The starting design is an antibody Fv modeled against a DUF4143 domain-containing protein from Sulfolobaceae. All binding effects here are estimated from computed structures, and none has been tested experimentally.

Target: MEKLFIIRTFRKREKGGKTNYRSLKKVYFIDPFFFRVMKIYSVGKDVDDNEIPLIIEGIVGEHLAREYKEVGYLHFKSGKEVDFSVGNVKVEVKWREKERKRYNNVNYVLTIDEFKKSDEQLTLPVSIFLYLISSNKTFYELT

Starting design: VH: EVQLVESGGGLVQPGGSLRLSCAASGFTISNFHMTWVRQAPGKGLEWVSVIKRSGNTYYADSVKGRFTISRHNSKNTLFLQMNSLRAEDTAVYYCARVWFFGALDVWGQGTTVTVSS VL: DIQMTQSPSSLSASVGDRVTITCRASQSIGFGLNWYQQKPGKAPKLLIFAAFFLNTGAPSRFSGSGSGTDFTLTISSLQPEDFATYYCQQAYGGDAQTFGQGTKLEIK

The two are predicted to dock like this:
Amino acid sequence: MEKLFIIRTFRKREKGGKTNYRSLKKVYFIDPFFFRVMKIYSVGKDVDDNEIPLIIEGIVGEHLAREYKEVGYLHFKSGKEVDFSVGNVKVEVKWREKERKRYNNVNYVLTIDEFKKSDEQLTLPVSIFLYLISSNKTFYELT
Amino acid sequence: EVQLVESGGGLVQPGGSLRLSCAASGFTISNFHMTWVRQAPGKGLEWVSVIKRSGNTYYADSVKGRFTISRHNSKNTLFLQMNSLRAEDTAVYYCARVWFFGALDVWGQGTTVTVSS
Amino acid sequence: DIQMTQSPSSLSASVGDRVTITCRASQSIGFGLNWYQQKPGKAPKLLIFAAFFLNTGAPSRFSGSGSGTDFTLTISSLQPEDFATYYCQQAYGGDAQTFGQGTKLEIK
Repeated sequence: MEKLFIIRTFRKREKGGKTNYRSLKKVYFIDPFFFRVMKIYSVGKDVDDNEIPLIIEGIVGEHLAREYKEVGYLHFKSGKEVDFSVGNVKVEVKWREKERKRYNNVNYVLTIDEFKKSDEQLTLPVSIFLYLISSNKTFYELT
Repeated sequence: EVQLVESGGGLVQPGGSLRLSCAASGFTISNFHMTWVRQAPGKGLEWVSVIKRSGNTYYADSVKGRFTISRHNSKNTLFLQMNSLRAEDTAVYYCARVWFFGALDVWGQGTTVTVSS
Repeated sequence: DIQMTQSPSSLSASVGDRVTITCRASQSIGFGLNWYQQKPGKAPKLLIFAAFFLNTGAPSRFSGSGSGTDFTLTISSLQPEDFATYYCQQAYGGDAQTFGQGTKLEIK
């Protein structure tokens, strides 16, 4: 059976919205099944626990890209990064500790099972966030 | 800590004008959409107007063309300019902060506007 | 324009009762519905957001359900402090906001 591998890429967002053609691209598989198939094909092994965070980030990125325009990542001169920027909204997937510095002033923090709210930040499980953006496509704060 | 305080309500004649103020403390209003909601005596809540973080404004049909929402970011204050007032504009006027999912998570105590001859 | 219709407009109940209040939208709003509690002479308070989620400090006896056009607020065991007026509010699309007409919950 012929399989179609679907990859989505995200470029660095610059001030003013310009795409930096020479910037690093974040690359994700759109579907976790395709990630598993590619790994089995390439290496002969299924997904291990170390790879689950990348799969989760890819799922988040794909869902955001389906619902919104102008989705990318942010990289600051300090070396801090944000996983996804959707217009003016910053979304961080906190599934594992990352080696890069984390930019803490994000709007959404997506976790395994934590729910926490404050004035300007909502922490919630990835599964709940994906459910909400799929079911209510025009979140007030994302547009 | 987080607080909204309305002022500027009062008695005004039909056709008159009034400007409501909403002073915010504990947060920066330009980081949020801000809204006005009113409640006539013995009646339910009625949305009046919103100003988005972008500065874009939207109004209920009942007040469009007569009311203007605005903010002064350095004063951390929201305003509602009400012109051509009618008896049916008589209400308690609340300002509210728009939180995630369009939820109004912080409300002021309200200020009373009475439009009467 | 999205119209919100609450049912019933008023309700009498006793402490300990299970109470259900409904809200219907004139068109689908997904999960873009919030619930508020208002006591006489006071500003409304956010109770439930995005149809399901309890706001911080709201008692666990409150729950929300529904999606699309039909939504329900449930109080599992009514307490004396729950006698108030309840409003639903749609925020779908992010521009206009519309409230239901309210449900007054009174002690029997």

Residues are numbered sequentially along each chain, not by an antibody scheme. Heavy-chain Phe100, in CDR-H3, nestles among target Asn107, Tyr108, Glu120, Gln121, Leu122 and Glu141. Its neighbors Trp99 and Phe101 also meet the target, and heavy-chain Arg97 forms a salt bridge with target Asp119. Light-chain Phe31 and Phe53 rest on a helical surface around target Leu132. This design is the first incumbent, the running best from which each variant is made and against which it is judged.

What happens with heavy-chain Phe100→Asn + light-chain Gly93→His?

Result: The variant ranks far worse, and no reliable complex is modeled. Light-chain Gly93 only grazes target Thr138, whereas the phenylalanine fills a broad site. Trading that ring for a small polar amide is the likelier cause, though the mutations are not tested apart.

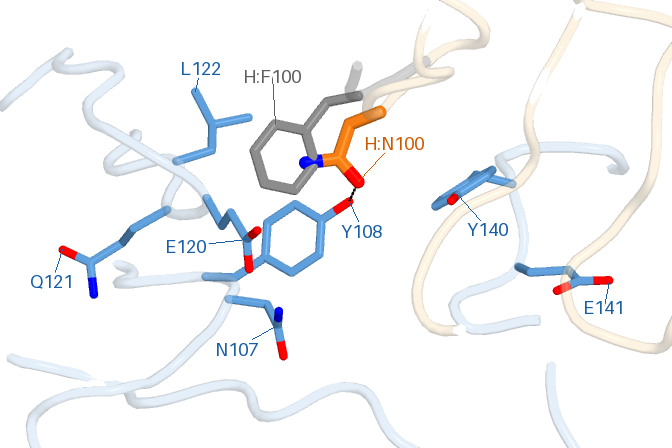
Heavy-chain Phe100→Asn, with the old side chain gray, the new one orange, and target residues including Tyr108 and Leu122 blue. Dashes in these pictures mark polar contacts in a single prediction; a bond that most other predictions lack is treated as absent in the text.

How does heavy-chain Arg53→Lys + Trp99→Arg fare?

Result: A large loss is predicted, with no dependable binding geometry. In the incumbent, Arg53 is peripheral, while Trp99 lies against target Lys117 and hydrogen-bonds to the backbone of target Ser118. Arginine at 99 removes an aromatic face and may be repelled by that lysine.

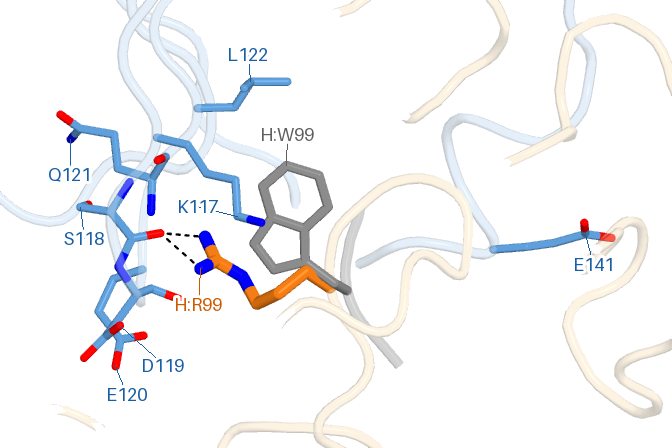
Heavy-chain Trp99→Arg beside target Lys117, Ser118 and Asp119.

What about heavy-chain Asn31→Asp + Phe101→Asp?

Result: The calculation strongly disfavors the pair and cannot place the antibody with confidence. Asn31 originally hydrogen-bonds to target Glu120, and Phe101 contacts target Leu122 and Leu132. One new carboxylate would face a like charge and the other a hydrophobic patch, so either could be responsible.

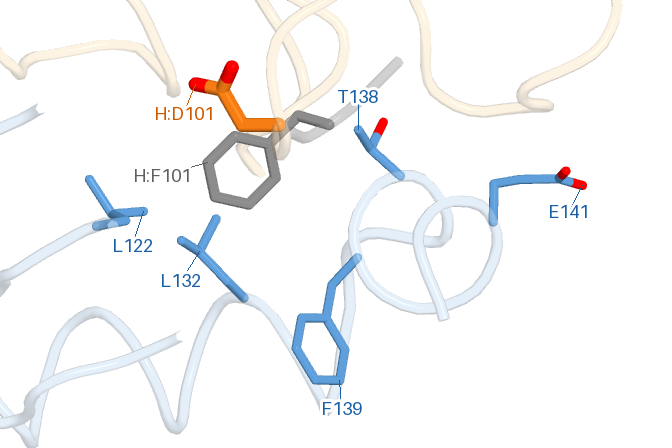
Heavy-chain Phe101→Asp near target Leu122, Leu132 and Phe139.

What follows from light-chain Tyr92→Asn + Gln97→Trp?

Result: The change is predicted to be neutral, and the incumbent stays. Position 92 exchanges packing against target Asn136 for a hydrogen bond to target Thr138, while position 97 loses a faint contact with target Tyr140. Heavy-chain Arg53 gains contact with target Thr143. These small trades may cancel.

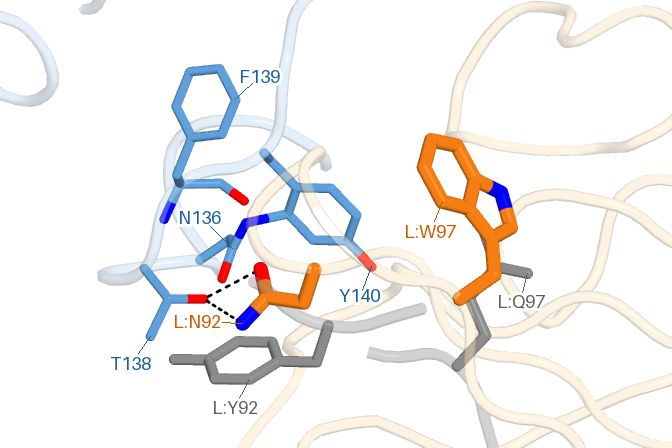
Light-chain Tyr92→Asn + Gln97→Trp with target Asn136, Thr138 and Tyr140.

Where does heavy-chain Asn31→Gln + Phe100→Tyr + light-chain Phe31→Pro + Phe53→Tyr rank?

Result: It ranks far worse, leaving no trustworthy structure to inspect. The tyrosines add hydroxyls at packed sites, where burying a polar group can be costly. Proline removes a ring from target Tyr131, Leu132 and Ser135 and constrains the antibody loop. No single mutation can be blamed.

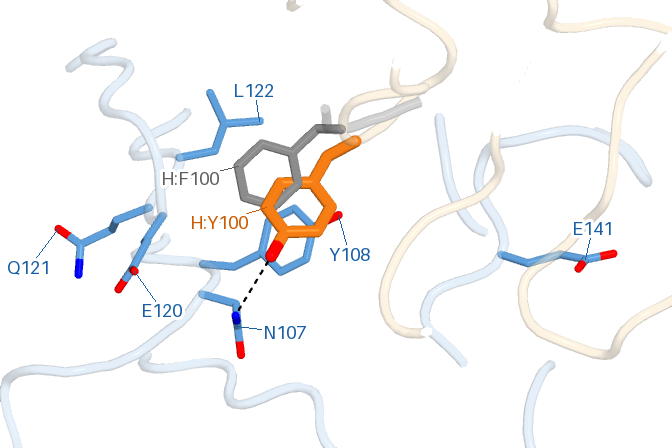
Heavy-chain Phe100→Tyr among target Asn107, Tyr108 and Leu122.

What is the effect of heavy-chain Val50→Ile + light-chain Gly30→Asp + Phe49→Leu + Phe53→Leu?

Result: The set is predicted to be strongly deleterious, and its placement is uncertain. Of the original residues, only light-chain Phe53 makes substantial contact, with target Ile128 and Leu132. The contacts do not readily explain so large a loss.

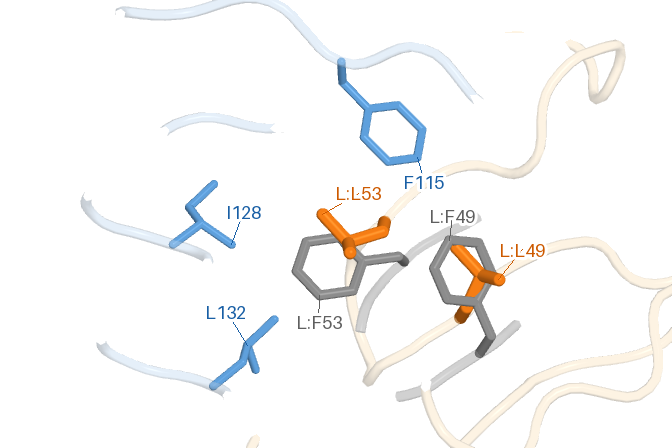
Light-chain Phe49→Leu + Phe53→Leu near target Phe115, Ile128 and Leu132.

How does heavy-chain Arg53→Lys + Trp99→Tyr + light-chain Phe31→Thr + Asn55→Asp compare?

Result: This variant ranks better and becomes the incumbent. Heavy-chain Tyr99 preserves the tryptophan's contacts with target Lys117 and Ser118, while heavy-chain Lys53 stays peripheral. Light-chain Thr31 covers less of the helix but still meets target Tyr131 and adds hydrogen bonds to target Asn136.

Light-chain Asp55 turns a hydrogen bond with target Lys117 into a salt bridge. Heavy-chain Asp105 now pairs with that lysine too and no longer crowds the like-charged target Asp119. Better charge matching plausibly contributes, but the credit belongs to the set.

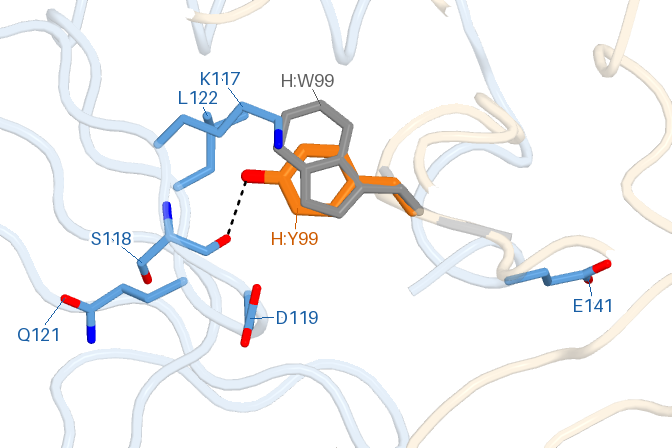
Heavy-chain Trp99→Tyr alongside target Lys117, Ser118 and Gln121.

What comes of heavy-chain Asn31→Lys + light-chain Phe52→Ile?

Result: The ranking is essentially unchanged, so neither mutation is kept. The new lysine converts a marginal contact with target Glu120 into a salt bridge. However, the phenylalanine covers target Ile128, Tyr131 and Leu132, whereas isoleucine merely brushes Ile128. Lost packing may offset the added charge pairing.

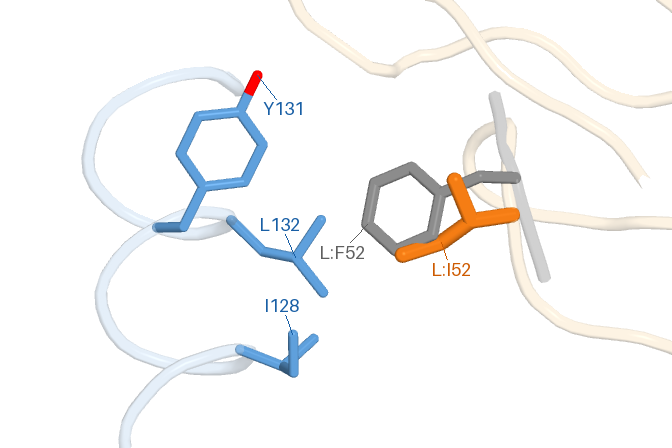
Light-chain Phe52→Ile facing target Ile128, Tyr131 and Leu132.

How does the calculation treat light-chain Thr31→Leu + Phe49→Asp?

Result: It disfavors the variant. Leu31 contacts target Tyr131 and Leu132 but gives up the hydrogen bonds to target Asn136. Asp49 trades packing against target Lys117 and Leu122 for a salt bridge to that lysine, while heavy-chain Asp105 loses its own. The new bridge seems only to replace an existing one, at the expense of nonpolar contact.

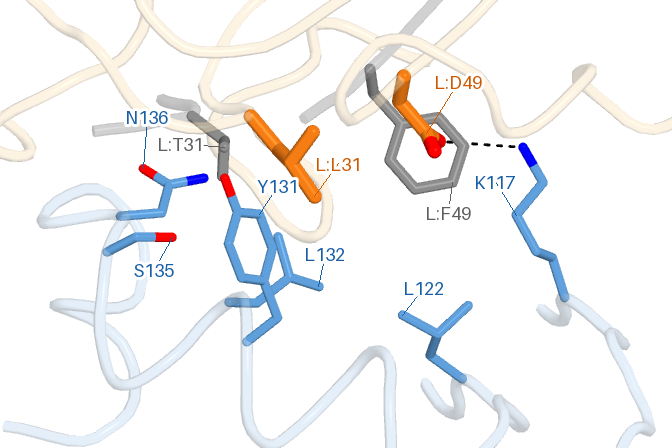
Light-chain Thr31→Leu + Phe49→Asp with target Lys117, Leu122, Tyr131 and Asn136.

What does heavy-chain Phe32→His + light-chain Gly32→Leu do?

Result: The pair is predicted to be beneficial and is carried forward. Histidine touches target Asp119 and Glu120 more lightly than phenylalanine, and heavy-chain Arg97 regains packing against that aspartate. Leucine replaces the glycine's backbone hydrogen bond to target Asn136 with packing. Filling space there may help, as may a more polar ring beside the acidic loop.

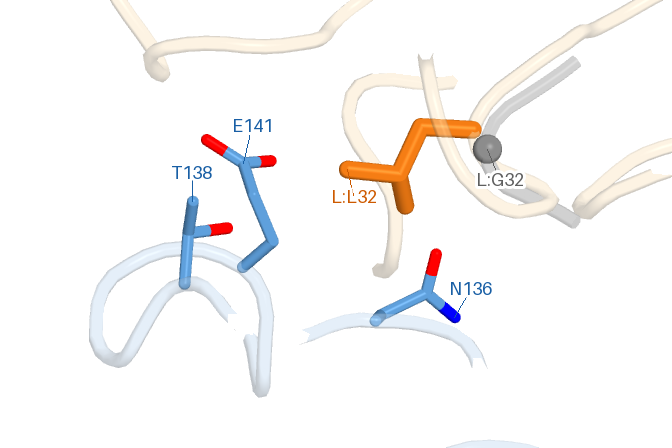
Light-chain Gly32→Leu near target Asn136, Thr138 and Glu141.

What about heavy-chain Tyr99→Val + light-chain Asp55→Leu?

Result: The predicted loss is large, and no convincing arrangement emerges. Both original residues hold target Lys117, one by aromatic packing and the other by a salt bridge. Aliphatic replacements probably leave that lysine poorly accommodated and sacrifice the tyrosine's hydrogen bond to target Ser118.

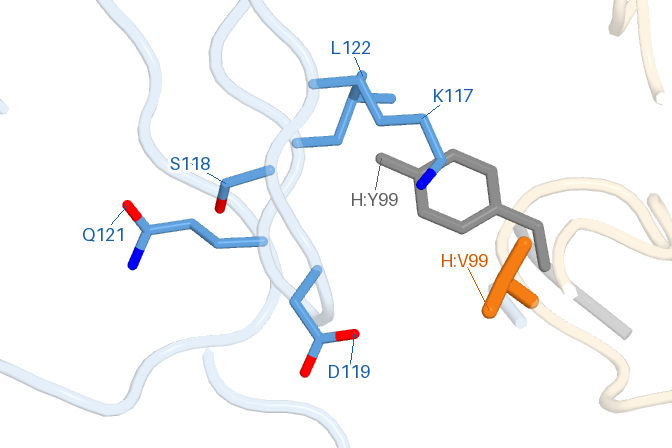
Heavy-chain Tyr99→Val beside target Lys117, Ser118 and Asp119.

How does heavy-chain His33→Leu + Arg97→Lys + light-chain Thr31→Val + Phe53→Asn fare?

Result: It ranks far worse. Heavy-chain Leu33 gains contact with target Tyr140, but heavy-chain Lys97 loses the salt bridge to target Asp119 despite keeping the charge. Light-chain Val31 resembles threonine without its hydroxyl, and the hydrogen bonds to target Asn136 disappear. Light-chain Asn53 largely abandons target Phe115, Ile128 and Leu132. These losses probably add up.

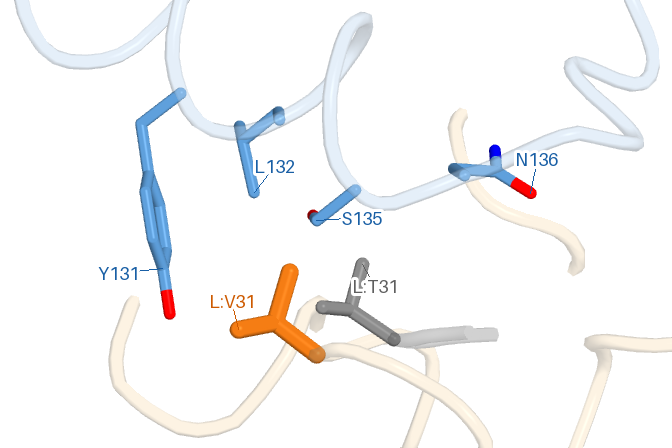
Light-chain Thr31→Val next to target Tyr131, Ser135 and Asn136.

What happens with heavy-chain Ile29→Phe + light-chain Phe53→Leu?

Result: A gain is predicted, making this the incumbent. Leucine keeps contact with target Phe115 and exchanges target Ile128 and Leu132 for Leu124. Heavy-chain position 29 has no consistent target contact before or after, but may reshape its loop, since heavy-chain His32 now hydrogen-bonds to the backbone of target Asp119. Light-chain Phe53→Leu also appears in an earlier, strongly disfavored set, so a group's outcome cannot be assigned to each member.

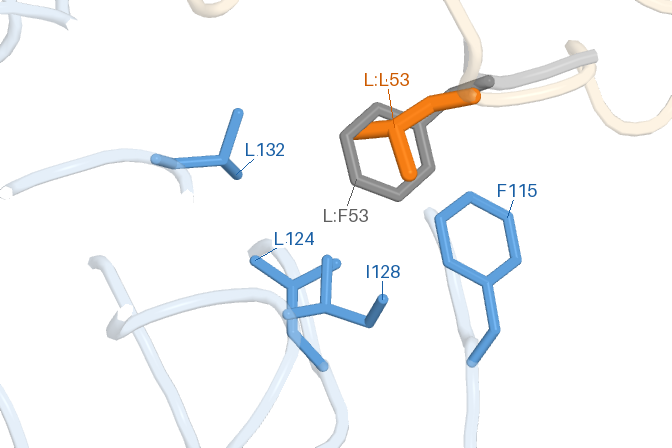
Light-chain Phe53→Leu among target Phe115, Leu124, Ile128 and Leu132.

Where does heavy-chain Tyr99→Arg + light-chain Gly94→Ala rank?

Result: It ranks worse and is dropped. Arginine hydrogen-bonds to the backbone of target Asp119 and Glu120 but loses the tyrosine's packing along target Lys117, Ser118 and Asp119. Heavy-chain Asn31 and His32 also lose their hydrogen bonds to the target. Alanine removes only a glancing contact with target Leu142, so the missing aromatic ring is the likelier explanation.

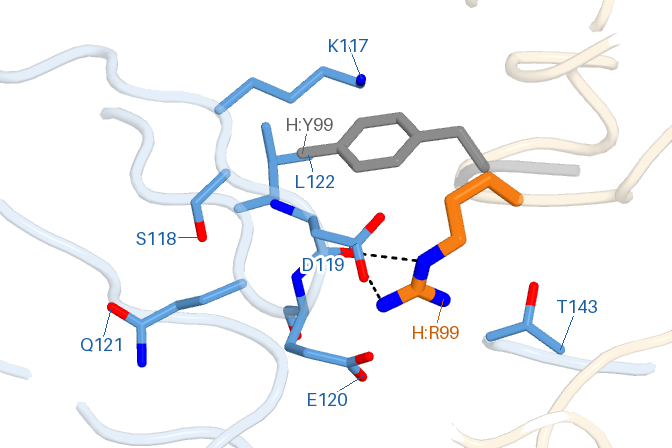
Heavy-chain Tyr99→Arg with target Lys117, Ser118, Asp119 and Glu120.

The best design overall carries heavy-chain Ile29→Phe + Phe32→His + Arg53→Lys + Trp99→Tyr + light-chain Phe31→Thr + Gly32→Leu + Phe53→Leu + Asn55→Asp. It ranks far better than the start, and its interface is predicted with moderate confidence.

Final design: VH: EVQLVESGGGLVQPGGSLRLSCAASGFTFSNHHMTWVRQAPGKGLEWVSVIKKSGNTYYADSVKGRFTISRHNSKNTLFLQMNSLRAEDTAVYYCARVYFFGALDVWGQGTTVTVSS VL: DIQMTQSPSSLSASVGDRVTITCRASQSIGTLLNWYQQKPGKAPKLLIFAAFLLDTGAPSRFSGSGSGTDFTLTISSLQPEDFATYYCQQAYGGDAQTFGQGTKLEIK

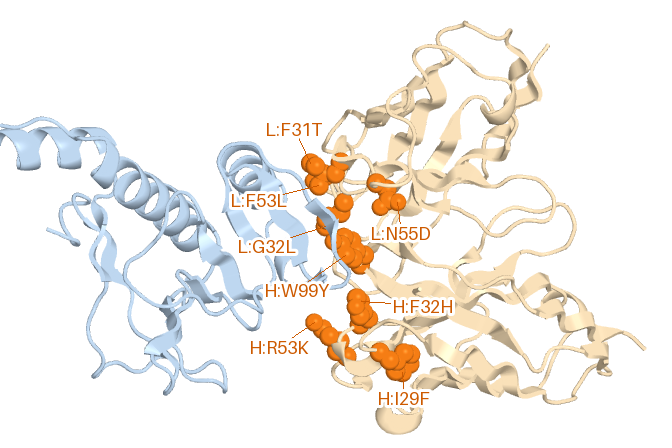
The whole final complex, with the target pale blue, the antibody pale orange, and side chains that differ from the start as orange spheres.

What does this target want from a binder? The predictions favor an aromatic core in the heavy-chain CDR-H3: Tyr99 along target Lys117 and Ser118, Phe100 against target Tyr108 and Leu122, and Phe101 against target Leu132 and Phe139. Around it they favor matched charges, with light-chain Asp55 and heavy-chain Asp105 at target Lys117, and heavy-chain Arg97 at target Asp119.

Hydrogen-bonding side chains appear to suit heavy-chain positions 31 and 32, beside the acidic loop, and light-chain position 31, beside target Asn136. Nonpolar side chains complete the modeled interface: light-chain Leu32 reaches target Leu142, while light-chain Phe49, Phe52 and Leu53 cover the patch around target Phe115, Leu124 and Ile128.

The calculation disfavors variants that strip the core's rings, put charged or polar groups on hydrophobic patches, or give up the polar links to target Lys117, Asp119 and Asn136. Because every variant combines mutations, each single-position preference remains an inference.